Q: The target is a YafQ family toxin from a Pseudomonas type II toxin-antitoxin system.

Target sequence: MAIYRFSANNSDWCYVGDPYLTLTFVWEYLTLLKIQDTPQFIADFKAQLAAGEDPAPFIEVIQCLEKQLPLPIQHCDNPLAGTGRWCCRISHDWWMIYKADPVAGTITLEQTGSNQYLFE

Starting nanobody, numbered sequentially along the chain: QVQLVESGGGLVQAGDSLTLSCAASGRIFSSQLFGWFRQHPGKEREFVASILLSGLLIYYADSVKGRFTISRDDVKNMVYLQMNSLKPEDTAVYYCAAQEEYKDPSDPSKYDYWGQGTQVTVSS

Predicted complex (target, then binder):
């Protein structure tokens, strides 16, 4: 993954020196991380669906993560101990643990479930 | 460049089963969402089924639910559509499609890559 801050100096970083389509193209290229599930996450996620949870908030979360956008505040994104690991809230008592590796260009979905399941 | 190539179409009798395959090549293996669509003569493409990642979320059109099964083999970069209990109304050109990032599984305008299609004909 390459992130360009528009390689010109600060006085040339604005849209003046290049068409906005080029900036859009570059940002679209830089914002996509590969989302990867794991066997543990798949099992956890299916348990949440069987319990009646709505997957729509989860889709919102992965859309932000793959684009490297900050999660909205309702998703309560918090760093965890360990390299690149995070915990966020999908909905009321439904949380997800993931690992972000922007250098490798990946988001790995590790675990999901209730607060009690994940942390107790 | 990403390529999707469907295979497995053909002529079958009502009640038969058929498996469609979609081979993905290029960057497509990083795509989040794969779908199957079909196009009846003179109509627009309609959603059939979709699969997120390794099978995390799977959706089916109401008309095929219970009869069709979508699956994905990430190692071989293959997506399958197992069609059971086929009916004459399943006759269509079937397309494999992919979204590089997840948007809307049922909206054909949200799919970035498309195969050329494979004909399925179900005679009564």
């Amino acid at each position: 993954m390459a992130i360009y801050r528009f390689s010109a100096n600060n006085s040339d970083w604005c849209y003046v020196g290049d068409p906005y389509l080029t900036l859009t193209f570059v940002w679209e290229y830089l914002t996509l991380l590969k989302i990867q599930d794991t066997p543990q996450f798949i099992a956890d996620f299916k348990a949440q669906l069987a319990a009646g949870e709505d997957p729509a908030p989860f889709i919102e979360v992965i859309q932000c993560l793959e684009k490297q956008l900050p999660l909205p505040i309702q998703h309560c994104d918090n760093p965890l101990a360990g390299t690149g690991r995070w915990c966020c809230r999908i909905s009321h008592d439904w949380w997800m643990i993931y690992k972000a590796d922007p250098v490798a260009g990946t988001i790995t979905l590790e675990q999901t479930g209730s607060n009690q399941y994940l942390f107790e | 460049q990403v390529q999707l190539v469907e295979s497995g179409g053909g002529l079958v009798q009502a009640g038969d089963s058929l498996t469609l395959s979609c081979a993905a090549s290029g960057r497509i293996f990083s795509s989040q969402l794969f779908g199957w669509f079909r196009q009846h003569p003179g109509k627009e493409r309609e959603f059939v089924a979709s699969i997120l990642l390794s099978g995390l979320l799977i959706y089916y059109a109401d008309s095929v639910k219970g009869r069709f099964t979508i699956s994905r083999d990430d190692v071989k970069n293959m997506v399958y559509l197992q069609m059971n209990s086929l009916k004459p109304e399943d006759t269509a050109v079937y397309y494999c499609a992919a979204q590089e990032e997840y948007k809307d599984p049922s909206d054909p305008s949200k799919y970035d890559y498309w195969g050329q299609g494979t004909q399925v004909t179900v005679s009564s």

A: All structures and binding outcomes here are computed predictions, not measurements.

Q: Estimate whether L53A, in the binder's CDR2, improves, impairs, or maintains binding.

A: It likely impairs it severely. Binder Leu53 rests against target Ile35 and Asp37, whereas the alanine design has no reliable bound arrangement. A lone methyl group probably cannot reach the surface that leucine covers. The starting design remains the incumbent, the best so far.

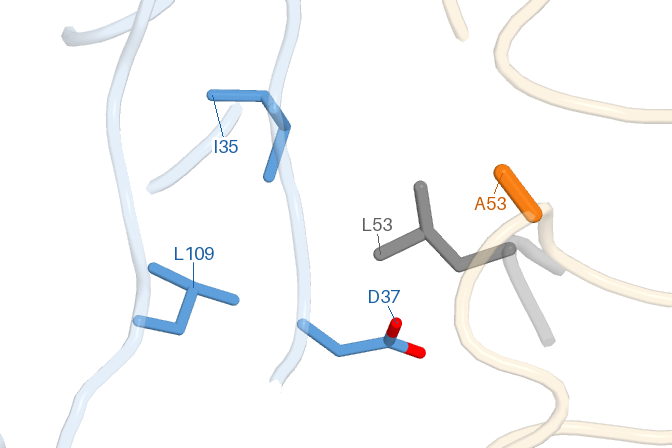
L53A is laid onto the incumbent's pose, with the old side chain gray, the new one orange, and target Ile35, Asp37 and Leu109 blue. These views use one predicted model apiece and draw its polar contacts as dashes; the text counts only contacts that most of the models share.

Q: Consider Y102Q, in CDR3. Does it raise, lower, or preserve binding to the target?

A: It lowers predicted binding sharply and is dropped. Binder Tyr102 lies against target Ile59, and its backbone hydrogen bonds to target Gln63 and Glu66. With glutamine, the binder's placement becomes uncertain. Glutamine has the same backbone, so the likelier loss is the aromatic ring covering that nonpolar helix residue, Ile59.

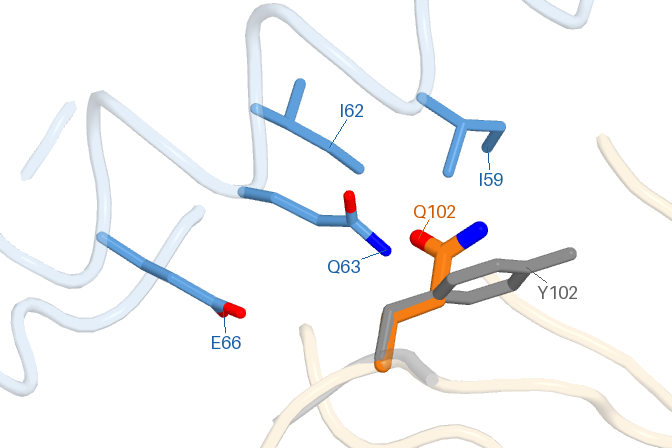
Y102Q is laid onto the incumbent's pose beside target Ile59, Ile62, Gln63 and Glu66.

Q: Is binding better after L53I, or not?

A: Not better; it is predicted to be far worse. Isoleucine matches leucine in size and hydrophobicity, yet no dependable fit replaces leucine's contacts with target Ile35 and Asp37. Shape seems to matter, since isoleucine branches closer to the backbone. The binder keeps Leu53.

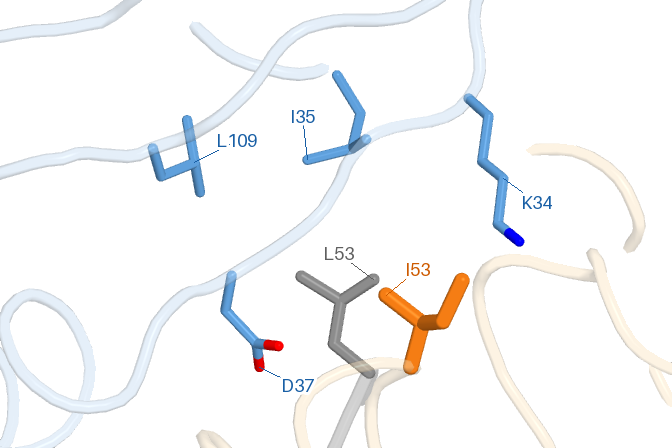
L53I is superimposed on the incumbent's pose near target Lys34, Ile35 and Asp37.

Q: Say whether L56R, in CDR2, raises binding.

A: It doesn't; predicted binding falls steeply, and the incumbent stands. Binder Leu56 sits in a hydrophobic patch formed by target Phe41, Ile42, Phe45 and Phe58. The arginine design cannot be placed with confidence, plausibly because burying a long, charged side chain among those residues is costly.

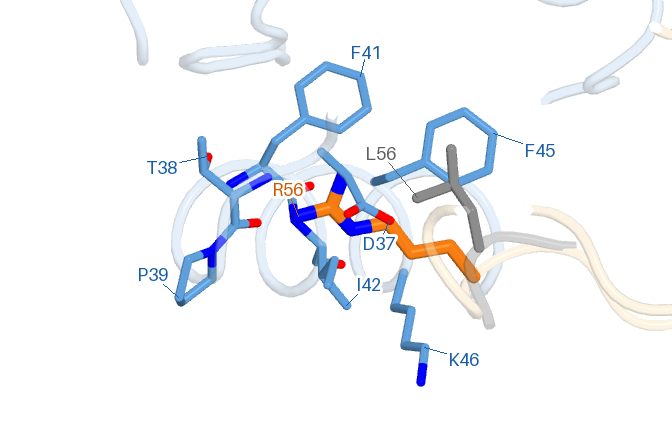
L56R is laid onto the incumbent's pose near target Phe41, Ile42, Phe45 and Lys46.

Q: Is L53V likely to improve, impair, or maintain binding?

A: Likely to impair it greatly, so it is discarded. Where binder Leu53 meets target Ile35 and Asp37, valine yields no trustworthy complex. It branches early, like isoleucine, and is shorter, so it may lack both the shape and the reach.

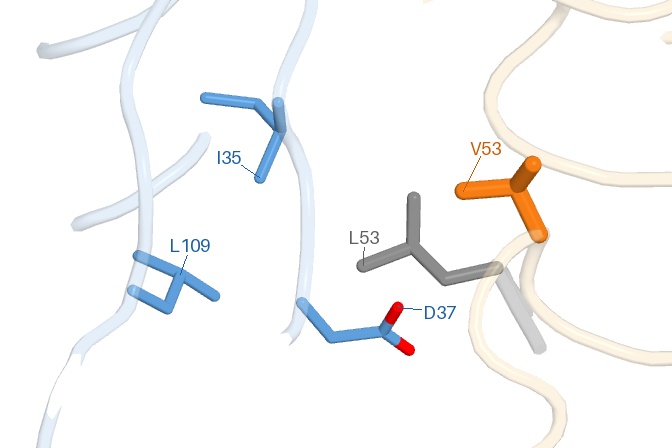
L53V is overlaid on the incumbent's pose with target Ile35, Asp37 and Leu109.

Q: Consider L53R. Does it raise, lower, or preserve binding?

A: It lowers predicted binding by a wide margin. Arginine could in principle pair with target Asp37, but no convincing bound structure emerges. A possible salt bridge apparently cannot replace leucine's fit against target Ile35 and Asp37. The starting design is still the incumbent.

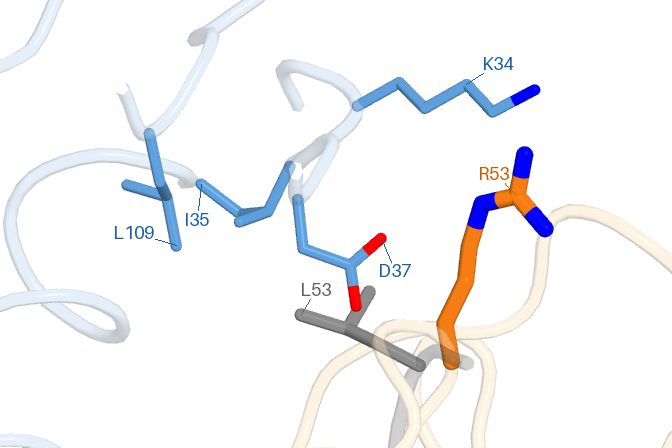
L53R is laid onto the incumbent's pose beside target Lys34, Ile35 and Asp37.

Q: Is binding better after Y102W, or not?

A: Better, yes, in the prediction. Binder Trp102 keeps tyrosine's contact with target Ile59, although the backbone hydrogen bonds to target Gln63 and Glu66 no longer appear. Together with the glutamine result, this suggests that a broad aromatic face against Ile59 matters more than those bonds. The Y102W design becomes the incumbent.

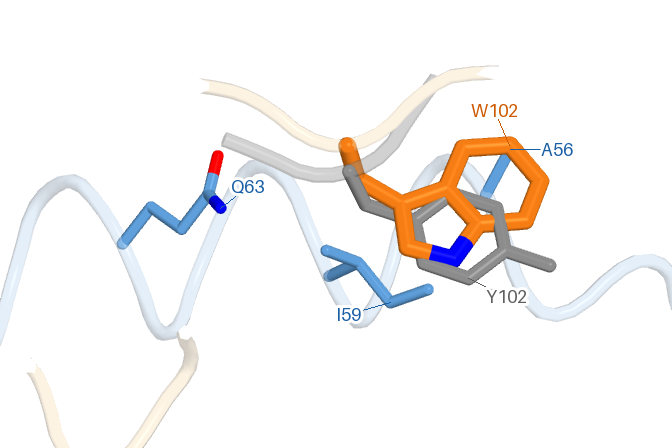
Y102W is shown with the old binder laid onto the new pose, near target Ala56, Ile59 and Gln63.

Q: Say whether adding L56Q raises binding.

A: It doesn't; modelled binding is much weaker, and the mutation is left out. Leucine's contacts with target Phe41, Ile42, Phe45 and Phe58 give way to an uncertain placement. Glutamine is neutral and near leucine's size, so this patch seems to disfavor polar groups even without a charge.

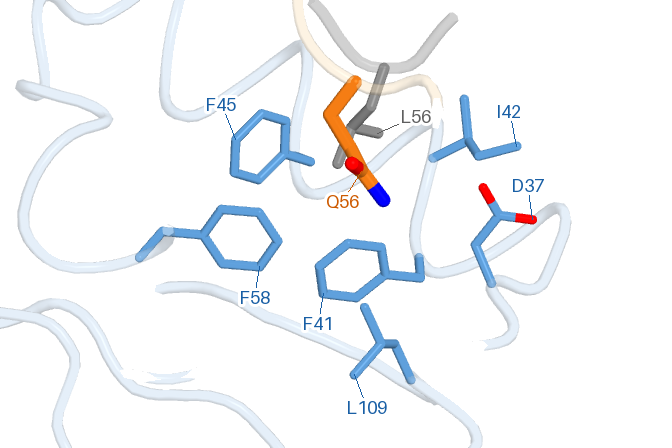
L56Q is shown with target Phe41, Ile42, Phe45 and Phe58.

Q: Estimate whether F29L, in CDR1, improves, impairs, or maintains binding.

A: It likely improves it. Binder Leu29 touches the same target residues as phenylalanine does: Leu32, Glu66 and Lys67. The smaller side chain may settle more easily there, but the contacts do not explain the gain. The incumbent is now F29L/Y102W.

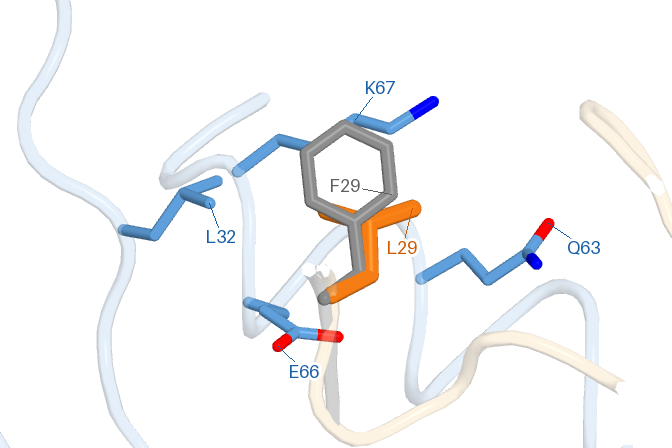
F29L is shown beside target Leu32, Glu66 and Lys67.

Q: Consider L56V. Does it raise, lower, or preserve binding?

A: It raises predicted binding. Binder Val56 stays against target Phe41 and Phe45 while giving up Ile42 and Phe58. Elsewhere, binder Ser31 gains contact with target Gln63, and binder Leu53 with target Asp37 and Phe58. Binder Ser30 loses a hydrogen bond to target Glu66, and binder Trp102 loses contact with target Ala56.

Unlike arginine and glutamine, valine keeps the patch nonpolar, and its smaller size may let neighboring residues seat better. F29L/L56V/Y102W becomes the incumbent.

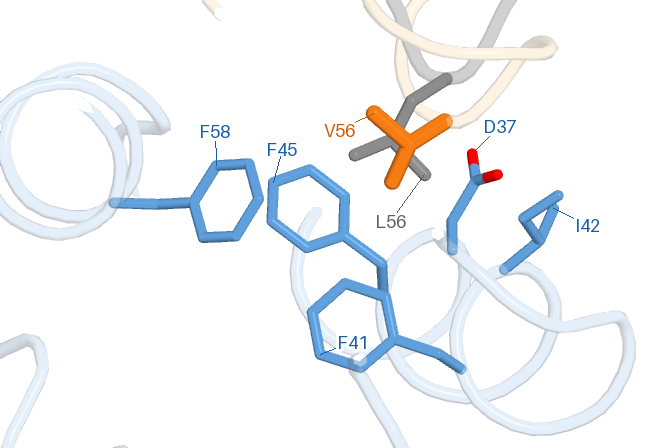
L56V is shown with target Asp37, Phe41, Ile42, Phe45 and Phe58.

Q: Is binding better after L52G, in CDR2, or not?

A: No, it is expected to be far worse. Binder Leu52 leans on target Ile59, and the glycine design finds no well-defined position on the target. Removing the side chain takes away a hydrophobic contact and may also loosen the loop that carries binder Leu53. The incumbent holds.

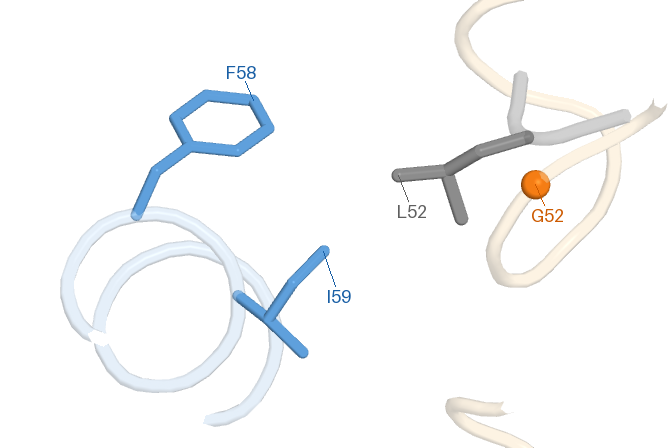
L52G is shown next to target Phe58 and Ile59.

Q: Say whether L29S raises binding.

A: It doesn't; predicted binding is about flat. In the incumbent, binder Leu29 contacts target Leu32 and Glu66. Serine only grazes them, and binder Leu52 also loses its contact with target Ile59. Close packing at position 29 thus seems dispensable, but with no gain, leucine stays.

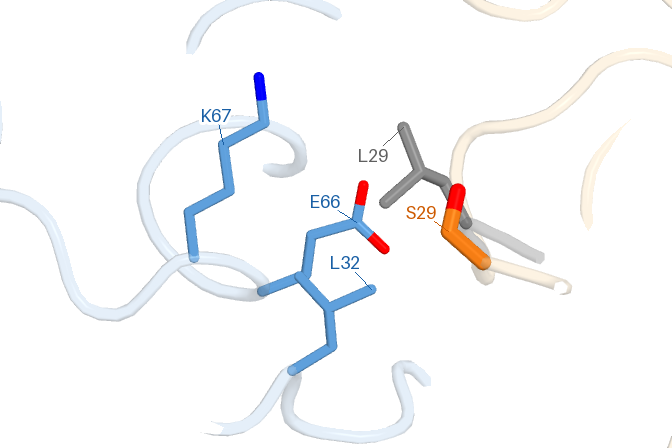
L29S is shown near target Leu32, Glu66 and Lys67.

Q: Estimate whether L29Y improves, impairs, or maintains binding.

A: It likely maintains it, leaving the incumbent in place. Binder Tyr29 keeps target Leu32 and Glu66 and adds Lys67, while binder Leu53 loses target Phe58. Since serine and tyrosine both fare about as well as leucine, size alone is a poor explanation for the earlier gain from F29L.

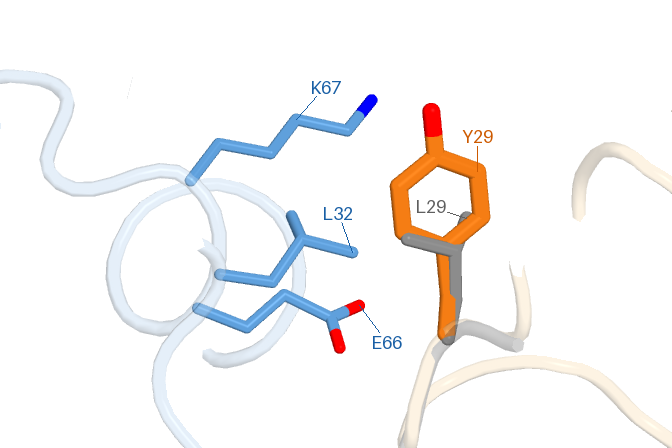
L29Y is shown with target Leu32, Glu66 and Lys67.

Q: Consider L53F. Does it raise, lower, or preserve binding?

A: It lowers computed binding heavily and is not kept. Binder Leu53 now touches target Ile35, Asp37 and Phe58. Phenylalanine retains Ile35 and Phe58 but loses Asp37, and binder Ser31 loses contact with target Gln63. The rigid ring probably shifts the fit at a site that seems to select leucine's shape over hydrophobicity alone.

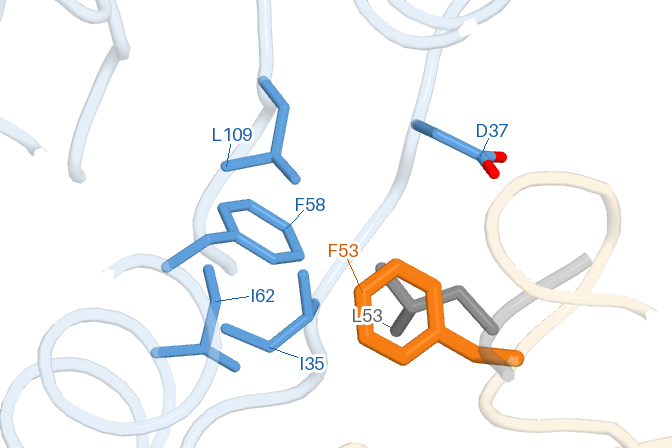
L53F is shown among target Ile35, Asp37, Phe58 and Ile62.

Q: Is binding better after S30E, in CDR1, or not?

A: No, it is predicted to be much worse. Binder Ser30 touches target Ile35 and hydrogen bonds to its backbone, while its own backbone bonds to target Glu66. Glutamate keeps both bonds and trades the Ile35 packing for contact and a salt bridge with target Lys34, but it brings a negative charge close to Glu66.

Binder Leu53 also loses target Asp37, while binder Leu52, Leu53 and Trp102 gain target Phe58, Ile62 and Ala56, respectively. Charge repulsion plausibly outweighs these additions. Serine stays.

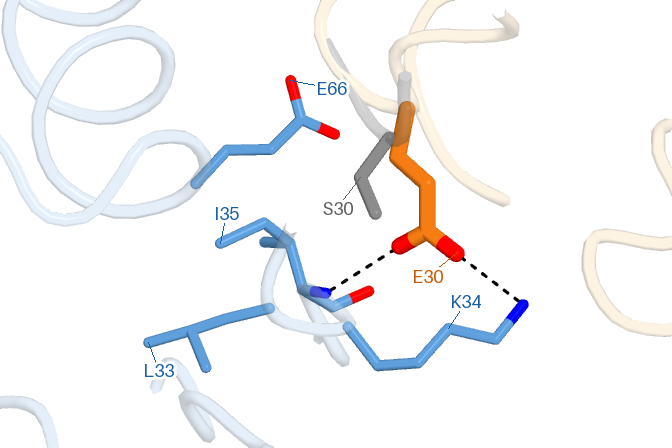
S30E is shown with target Leu33, Lys34, Ile35 and Glu66.

Q: Say whether S31Q, also in CDR1, raises binding.

A: It doesn't; predicted binding drops a long way, so the incumbent is unchanged. Binder Ser31 nestles against target Ile62 and Gln63 and hydrogen bonds to target Glu66 through both side chain and backbone. Glutamine keeps only the Gln63 contact and the backbone bond.

Binder Leu29, Leu52 and Leu53 also lose target Glu66, Ile59 and Phe58, respectively. A hydrogen bond from binder Ser30 to target Glu66 and a salt bridge from binder Glu101 to target Lys67 appear, but do not compensate. The longer side chain probably lacks room against the target helix.

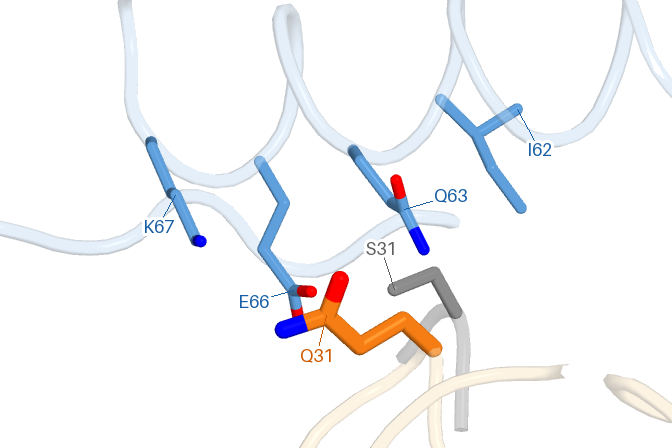
S31Q is shown beside target Ile62, Gln63, Glu66 and Lys67.

Q: Which design comes out best overall?

A: F29L/L56V/Y102W, which has a confidently modelled interface and is predicted to bind far better than the start.

Its sequence is: QVQLVESGGGLVQAGDSLTLSCAASGRILSSQLFGWFRQHPGKEREFVASILLSGVLIYYADSVKGRFTISRDDVKNMVYLQMNSLKPEDTAVYYCAAQEEWKDPSDPSKYDYWGQGTQVTVSS

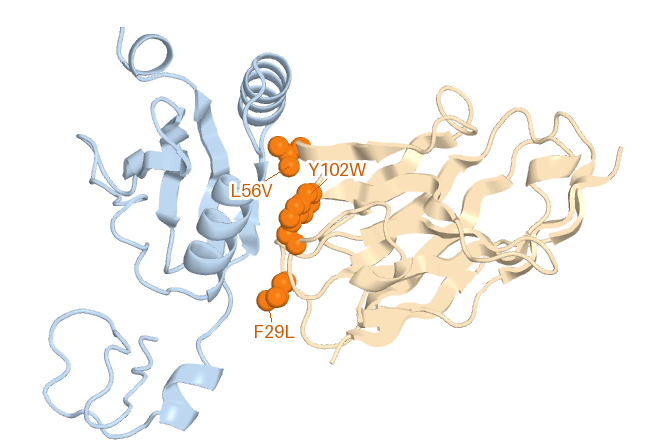
The whole final complex shows the target in pale blue and the binder in pale orange, with the F29L/L56V/Y102W side chains as orange spheres.

Q: What does this target want from a binder?

A: The predictions favor closely fitting nonpolar side chains in CDR2: leucine at 53 against target Ile35, Asp37 and Phe58, leucine at 52 against target Ile59, and a compact valine at 56 against target Phe41 and Phe45. In CDR3 they favor an aromatic residue at 102 over target Ile59, with tryptophan ahead of tyrosine.

In CDR1 they favor small, hydrogen-bonding serines at 30 and 31, facing target Glu66 and the backbone of target Ile35. Binder position 29 is more forgiving, accepting leucine, serine or tyrosine. Binder Ser54 hydrogen bonds to target Asp37, and binder Leu57 covers target Phe45, Leu49 and Pro55, though no mutation tests either.

The predictions argue against polar or charged residues at binder position 56, replacing leucine at 53 even conservatively, glycine at 52, glutamine at 31 or 102, and a negative charge at 30 beside target Glu66.